The starting design was a nanobody modelled against a Devosia protein containing a lysine-specific metallo-endopeptidase domain. It sat side-on, meeting the target's strands and loops with its framework, CDR2 and CDR3.

Target sequence: MLRSLILVLALGLGALWPASAQAQAQQQRMLDRALNGAVHTFEQAMGTLEAAAIGVDIPAYSDALKRHRFYSSRWDMELDVNFAIRSAEDQRCERFAAYVMPAIDSGAVNVMLCPKFFSAGADALRETTILHEMVHVVAGTDECQAMAFTAQVQFIASGRFQAVAHYWDKNRCARSAFSLPH

Starting nanobody: EVQLVESGGGLVQAGGSLRLFCAASGFTVSTSTMAWLRQAPGKRREWVATIYSDGSTSYADSVKDRFTISRDNAKNTVSLQMNSLKPEDTAIYFCARITTPPGGSIADEKHYWGQGTQVTVSS

Predicted complex (target, then binder):
Amino acid sequence: MLRSLILVLALGLGALWPASAQAQAQQQRMLDRALNGAVHTFEQAMGTLEAAAIGVDIPAYSDALKRHRFYSSRWDMELDVNFAIRSAEDQRCERFAAYVMPAIDSGAVNVMLCPKFFSAGADALRETTILHEMVHVVAGTDECQAMAFTAQVQFIASGRFQAVAHYWDKNRCARSAFSLPH
Amino acid sequence: EVQLVESGGGLVQAGGSLRLFCAASGFTVSTSTMAWLRQAPGKRREWVATIYSDGSTSYADSVKDRFTISRDNAKNTVSLQMNSLKPEDTAIYFCARITTPPGGSIADEKHYWGQGTQVTVSS
């Protein structure tokens, strides 16, 4: 009798525990693949990039993306880059797949990854998001800059880039100092 | 006008101790987030320690348990007690005010107002 009760409890706990741990492990694998893919795409482009036309410091971007630690000219200091997986309870995650939160008071910039980042879909969309958010890490909050830089990296790497026309128009980027490759 | 003046630097042997001071004027330390940064020769400036307006503190991993940030609200000063000093602690130390808390807002930040004070740790 006691062995049967232990078995039932173990099966119940085991089923809940492996499913939760399995979900967290899957999110980490999806993030790791996106980071590796973003690095690969950037490395194919980095020798051709001219940061002055887009305003992104390429050494800093490379360090932030590859080493998760970079020199920020904005704050004139070294900063760590942290990746934090957010829950659905994060109110900013209602609208975003990811967002960037500076924490210079603890020497860091945090990349927050929302549930939408992990939704079923192509790893290419996750890679595009990483390339985009890393512009916000090193350069600032300009969405037109981030879209233009990401598209330029992808275009140099493969001759095409992830379609952004809706967000480009919504942000009125045709009026910005930035342009998409053609 | 906001001013920060660092002092207390000097030459010290490895394993020794030193106390840095930051005199603040033009704002109130007790209602501000204050930090120490450092820049070693040939390296970039890095964060060392922070004291928040509520008195809580945080430290870089490299200095945790060896350094203590504190403040004197009556004198409007911030201090950094540095114990068990190592040659890699050799740097110019800067006092900084962080004017925008974390929260997603773009901030005008003045994270360097002092000239810095030199700390040299000999082996």
């Amino acid at each position: 009798m006691l062995r049967s009760l232990i078995l039932v409890l173990a099966l119940g706990l085991g089923a809940l525990w492996p499913a939760s741990a399995q979900a967290q492990a899957q999110q980490q694998r999806m993030l790791d693949r996106a980071l590796n893919g973003a690095v690969h795409t950037f490395e194919q482009a980095m020798g051709t990039l001219e940061a002055a036309a887009i305003g992104v410091d390429i050494p800093a971007y490379s360090d932030a993306l590859k080493r998760h630690r970079f020199y920020s000219s904005r704050w004139d200091m070294e900063l760590d880059v942290n990746f934090a997986i957010r829950s659905a309870e994060d109110q900013r995650c209602e609208r975003f797949a990811a967002y960037v939160m500076p924490a210079i008071d603890s020497g860091a910039v945090n990349v927050m990854l929302c549930p939408k980042f992990f939704s079923a879909g192509a790893d290419a969309l996750r890679e595009t998001t990483i390339l985009h958010e890393m512009v916000h890490v090193v350069a600032g909050t300009d969405e037109c800059q981030a879209m233009a830089f990401t598209a330029q990296v992808q275009f140099i790497a493969s001759g095409r880039f992830q379609a952004v026309a809706h967000y480009w128009d919504k942000n009125r980027c045709a009026r910005s100092a930035f342009s998409l490759p053609h | 006008e906001v001013q920060l003046v660092e002092s207390g630097g000097g030459l010290v042997q490895a394993g020794g101790s030193l106390r840095l001071f930051c005199a603040a004027s033009g704002f109130t330390v007790s209602t501000s987030t204050m930090a120490w940064l450092r820049q070693a020769p040939g390296k970039r400036r890095e964060w060392v320690a922070t004291i928040y307006s509520d008195g809580s503190t945080s430290y870089a991993d490299s200095v945790k348990d060896r350094f203590t940030i504190s403040r004197d609200n009556a004198k409007n000063t911030v201090s950094l007690q540095m114990n068990s000093l190592k040659p890699e602690d050799t740097a110019i130390y800067f006092c900084a005010r962080i004017t925008t808390p974390p929260g997603g807002s773009i901030a005008d930040e003045k994270h360097y107002w002092g000239q810095g004070t030199q700390v040299t740790v000999s082996s």

Numbering is sequential along each chain and follows no antibody scheme. In the binder's framework, Arg45 paired backbones with target Glu78 and formed a salt bridge with target Asp76, while Glu46 formed another with target Arg69. Binder Trp47, Thr50, Tyr52 and Ile98 gathered around target Asp105, and CDR3 lay against target Trp75 and Ile104. All structures and binding effects described here are a prediction model's presumably reasonable guesses, and none was measured. Each variant was compared with the baseline, the best design up to that point.

The first variant changed Ala107 to Phe in CDR3, where the alanine had only grazed target Arg74. It came out far behind in the prediction and was dropped. The model could not place it with confidence, leaving no contacts to explain the result.

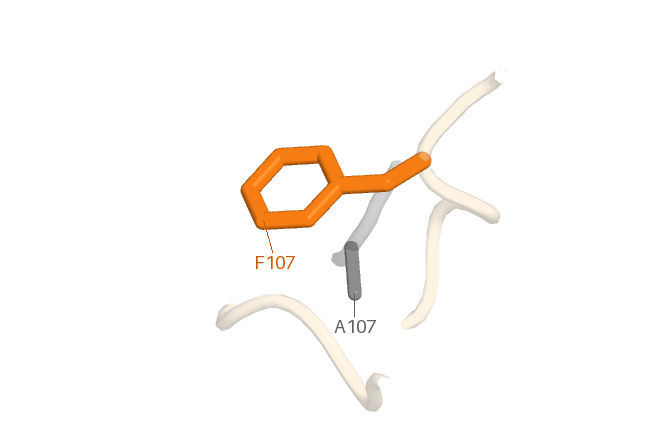
Ala107 to Phe laid onto the earlier pose, with the old side chain gray and the new one orange; target residues, blue in these close-ups, are too distant to appear here. In every panel, a dashed line is a polar contact in that particular model; only those that persist from model to model count as bonds in the text.

Gly104 to Met altered a CDR3 residue that had no consistent contact with the target. This variant was less likely to bind, by the model, so glycine stayed. Methionine found no lasting partner either, and the cost may have lain in restricting the loop's backbone.

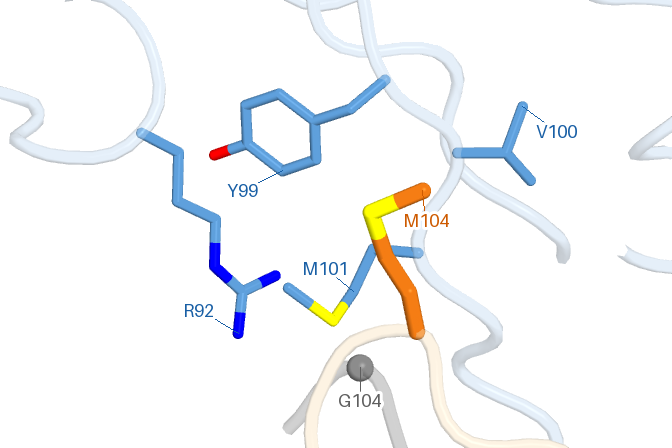
Gly104 to Met, with target Arg92, Tyr99, Val100 and Met101.

Ile98 to Arg and Glu109 to Ile were made together in CDR3. Ile98 had rested against target Ile104 and Asp105, and Glu109 against target Trp75 and Ile104. The pair was predicted to be severely damaging and gave no reliable pose. A long, charged arginine may have fitted poorly where isoleucine had packed, but neither substitution was tested alone.

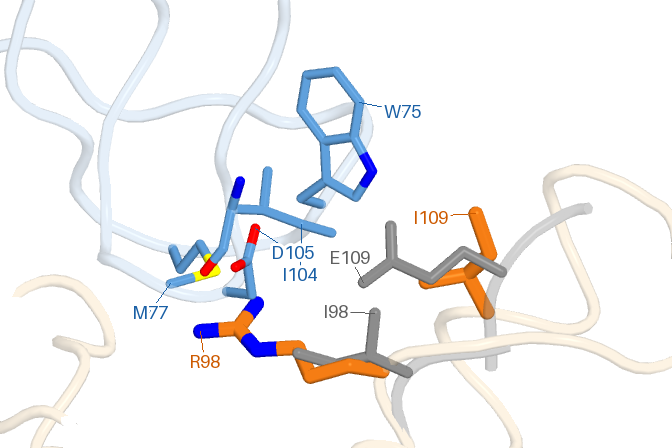
Ile98 to Arg and Glu109 to Ile laid onto the earlier pose, with target Trp75, Met77, Ile104 and Asp105.

Glu109 to Thr replaced only the glutamate beside target Trp75 and Ile104. The variant came out ahead in the prediction and became the baseline. Thr109 kept the contact with target Ile104 and made a backbone hydrogen bond to target Trp75, while binder Ile106 settled against target Pro102. A short, uncharged side chain probably suited these hydrophobic neighbours better than a carboxylate, which is costly to withdraw from water.

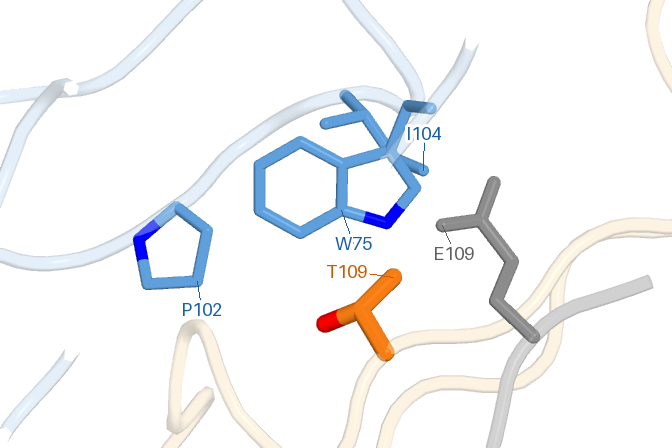
Glu109 to Thr, with the old binder laid onto the new pose beside target Trp75, Pro102 and Ile104.

Asp108 to Glu lengthened an acidic CDR3 side chain that had just brushed target Arg74. The substitution was predicted to be tolerated, with no real gain, and was not kept. Glu108 had no steady partner, so its extra reach apparently added nothing.

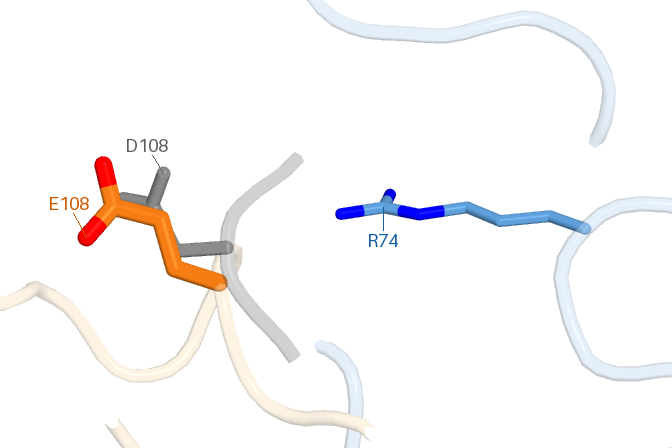
Asp108 to Glu, with target Arg74.

Another CDR3 variant combined Ser105 to Lys with His111 to Glu. Ser105 had no regular target contact, whereas His111 hydrogen-bonded to the backbone of target Trp75 and lay against target Trp75, Met77 and Ile104. The combination was inferior by the score. Lys105 remained unengaged, and Glu111 retained only the contact with target Ile104. Placing a charge by this hydrophobic patch was a plausible cause, although the lysine could have contributed.

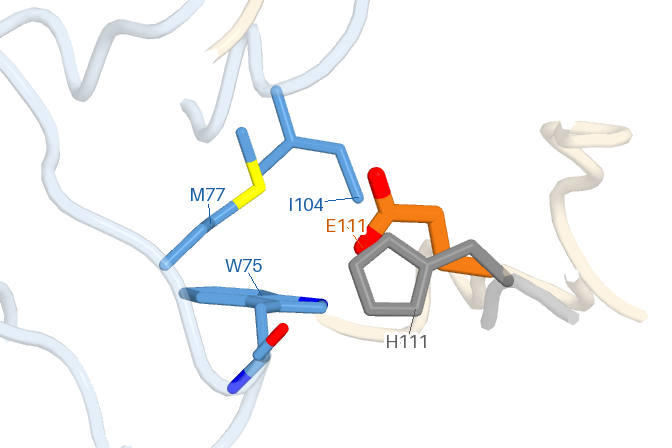
His111 to Glu, with target Trp75, Met77 and Ile104.

Asp108 to Trp put a large aromatic ring in place of the aspartate at the edge of target Arg74. It was predicted to destabilize the complex. The tryptophan reached target Trp75, Met77 and Ile104, but binder Ile98 and Thr109 both lost their hold on that isoleucine, and Thr109 lost its hydrogen bond. The new contacts seem to have displaced more useful ones.

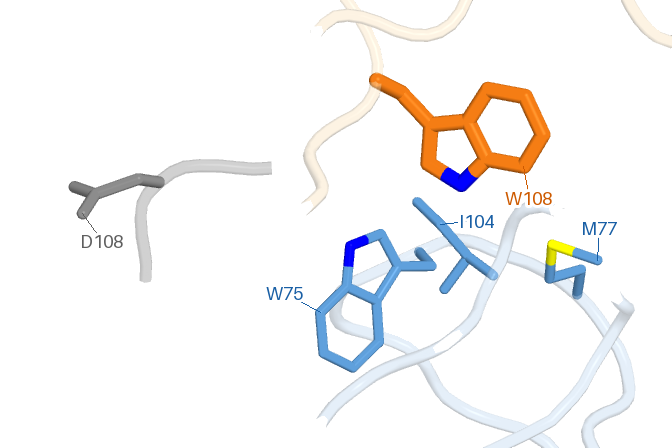
Asp108 to Trp, with the old binder laid onto the new pose beside target Trp75, Met77 and Ile104.

In CDR2, Ser58 to Ile enlarged a residue that had lightly touched target Asp105 and Ser106. This was predicted to be advantageous, and Ile58 joined Thr109 in the baseline. The isoleucine packed against target Ser106, probably filling space that serine was too small to occupy.

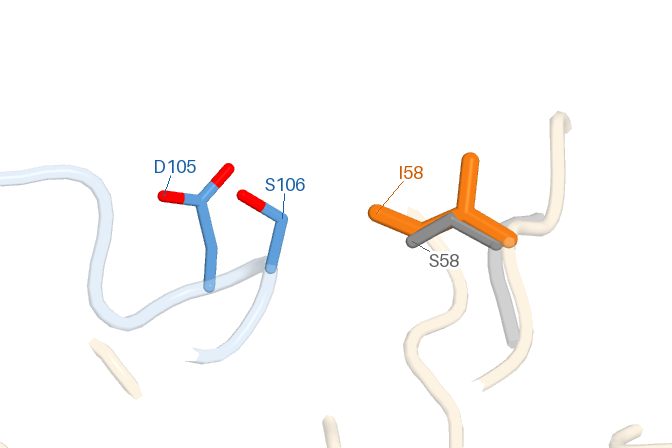
Ser58 to Ile, with target Asp105 and Ser106.

Ile106 to Met exchanged the branched CDR3 side chain lying on target Met101 and Pro102 for a flexible one. The variant came out level in the prediction, and isoleucine stayed. Met106 touched only target Met101, and binder His111 no longer packed against target Trp75, losses that apparently mattered little.

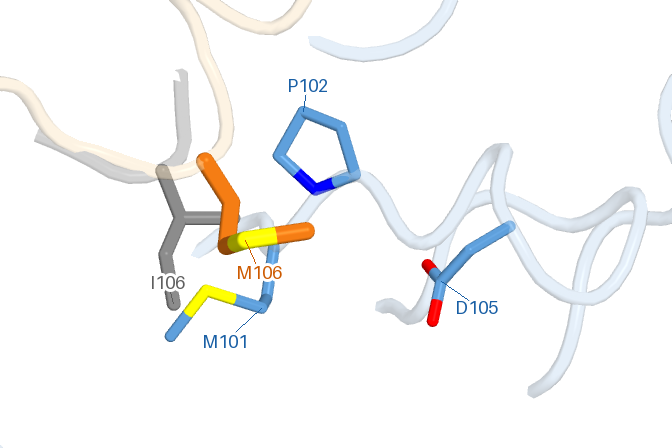
Ile106 to Met, with target Met101, Pro102 and Asp105.

Ile106 to Leu was then paired with Ala107 to Glu. In the baseline, Ile106 contacted target Met101 and Pro102, and Ala107 made a backbone hydrogen bond to target Arg74. By the model, this variant was less likely to bind. Leucine preserved the isoleucine's contacts, while Glu107 leaned on target Thr141 and lacked the hydrogen bond. That suggested a poor fit for glutamate, though the pairing left the cause uncertain.

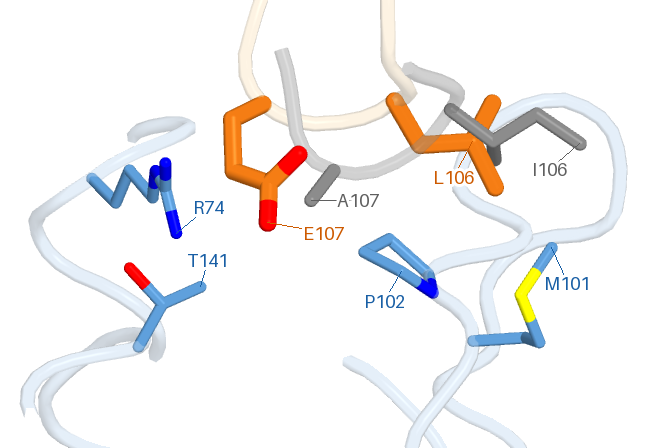
Ile106 to Leu and Ala107 to Glu, with target Arg74, Met101, Pro102 and Thr141.

Asp108 to Trp was also tried on the baseline carrying Ile58, where the aspartate still skimmed target Arg74. It fell behind in the prediction. This time tryptophan scarcely met that arginine, while binder Thr109 lost its contacts with target Trp75 and Ile104, and binder His111 parted from target Met77. In both backgrounds, bulk at binder position 108 appeared to unsettle its neighbours.

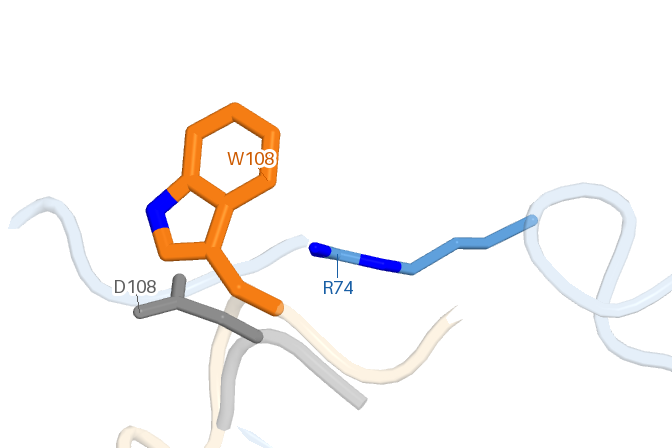
Asp108 to Trp, with target Arg74.

Ala107 to Phe was combined with His111 to Ile. The alanine had its backbone hydrogen bond to target Arg74, and the histidine bonded to the backbone of target Trp75 while touching target Trp75, Met77 and Ile104. The variant was superior by the score, and both substitutions entered the baseline.

Phe107 kept the hydrogen bond and nestled against target Val100, Pro102, Gly140 and Thr141. Ile111 packed against target Trp75 and Ile104 without a hydrogen bond. Elsewhere, binder Leu37 gained contact with target Met77, and binder Ile106 lost target Met101. Broader nonpolar packing probably helped, but neither substitution could be credited alone. Since Phe107 by itself had fared very badly in the starting design, its effect seemed to depend on the surrounding binder, which now held Ile58, Thr109 and Ile111.

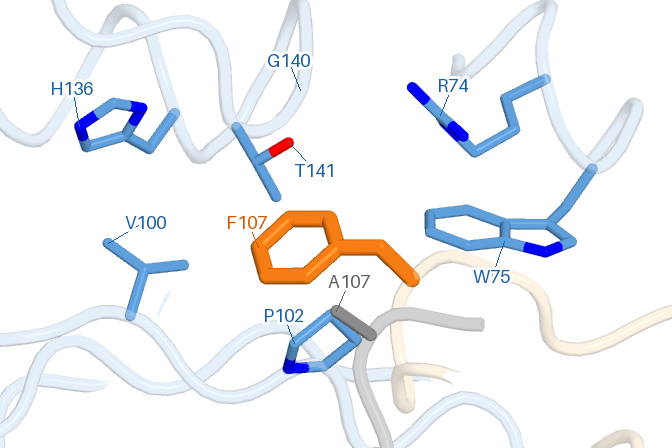
Ala107 to Phe, with target Arg74, Trp75, Val100, Pro102, His136, Gly140 and Thr141.

Thr109 to Arg and Ile111 to Gly together replaced two residues that contacted target Trp75 and Ile104. They were predicted to be damaging. Neither new residue held a steady contact, and the pose shifted. Binder Pro102 gained a hydrogen bond to target Arg92, and binder Ser105 bonded to the backbone of target Pro102 and Ile104. However, binder Leu37 left target Met77, and binder Phe107 lost target Arg74 and Val100. The new polar contacts apparently could not make up for the lost packing.

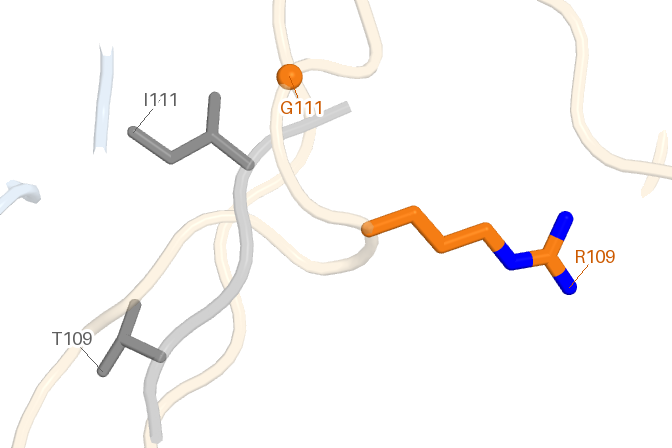
Thr109 to Arg and Ile111 to Gly, with the old binder laid onto the new pose and no target residue near enough to draw.

Tyr52 to His changed a CDR2 residue that both hydrogen-bonded to target Asp105 and rested against it. The prediction was about the same, so tyrosine remained. Histidine kept the hydrogen bond without the packing, suggesting that a smaller polar ring was sufficient.

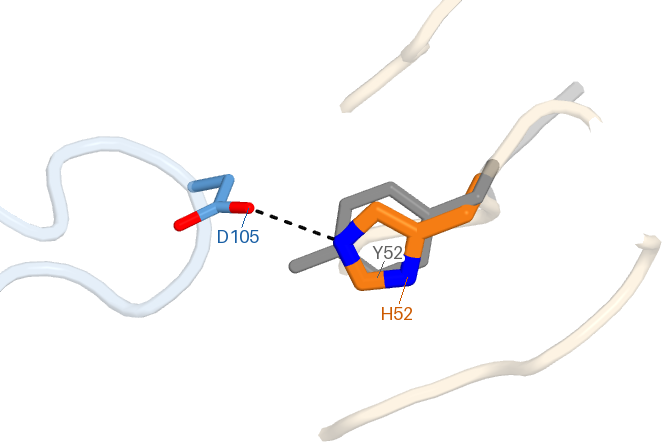
Tyr52 to His, with target Asp105.

Ile111 to Val trimmed the side chain lying against target Trp75 and Ile104. It was neither superior nor inferior by the score and was not adopted. Valine only just reached those residues, and binder Leu37 lost contact with target Met77, so the closest packing here did not appear essential.

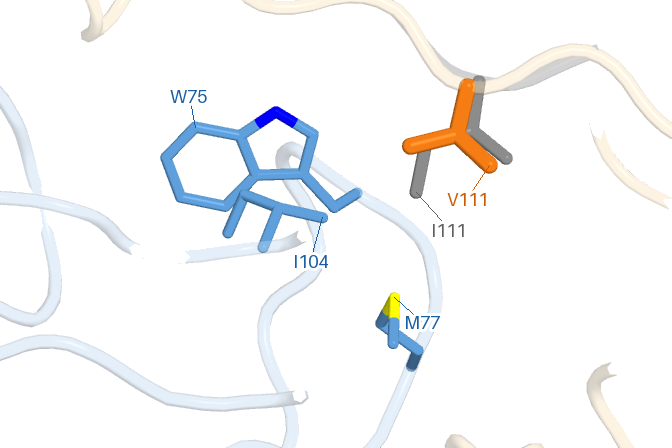
Ile111 to Val, with target Trp75, Met77 and Ile104.

Ile106 to Val shortened the residue resting on target Pro102. This variant was about as likely to bind, by the model, and the baseline stood. Valine touched both target Met101 and Pro102, consistent with a site that accepted several hydrophobic shapes.

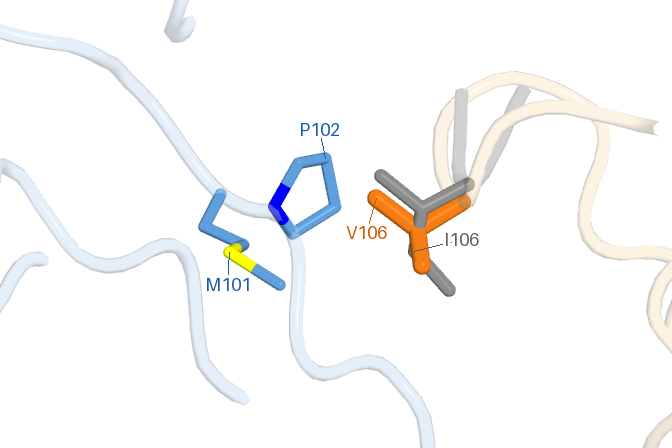
Ile106 to Val, with target Met101 and Pro102.

Thr109 to Val swapped a hydroxyl for a methyl group on the residue that hydrogen-bonded to target Trp75 and touched target Ile104. The substitution was predicted to be tolerated without advantage, and threonine was retained. Valine preserved both the backbone hydrogen bond and the packing, implying that the hydroxyl was dispensable.

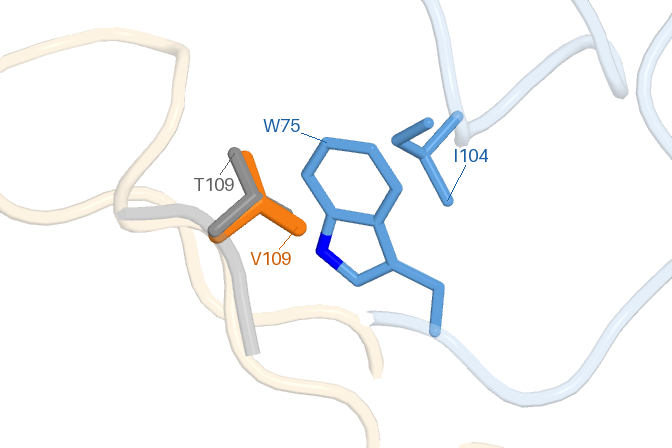
Thr109 to Val, with target Trp75 and Ile104.

The best design overall carried Ser58 to Ile, Ala107 to Phe, Glu109 to Thr and His111 to Ile. It came out far ahead of the start in the prediction, with a confidently modelled interface.

Final nanobody: EVQLVESGGGLVQAGGSLRLFCAASGFTVSTSTMAWLRQAPGKRREWVATIYSDGSTIYADSVKDRFTISRDNAKNTVSLQMNSLKPEDTAIYFCARITTPPGGSIFDTKIYWGQGTQVTVSS

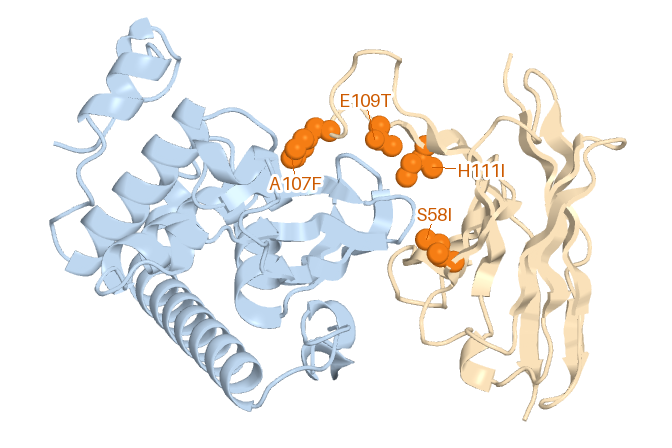
The whole final complex, with the target pale blue, the binder pale orange and the side chains that differ from the start as orange spheres.

The predictions favored a binder built on two sets of polar contacts. Framework Arg45 and Glu46 met target Asp76 and Arg69, while binder Trp47, Thr50 and Tyr52 hydrogen-bonded to target Asp105. Of these, only Tyr52 was varied, and histidine served about equally well.

Around target Trp75 and Ile104, the model favored compact, uncharged binder side chains: the original isoleucine at 98, threonine or valine at 109, and isoleucine or valine at 111. In that setting it favored binder Phe107 against target Val100, Pro102, Gly140 and Thr141. It also preferred isoleucine to serine at binder position 58 and accepted isoleucine, valine or methionine at 106. The predictions argued against methionine at binder position 104 and tryptophan at 108. With less certainty, because the evidence came mostly from paired substitutions, they also argued against charge at binder positions 98, 107, 109 and 111, and against glycine at 111.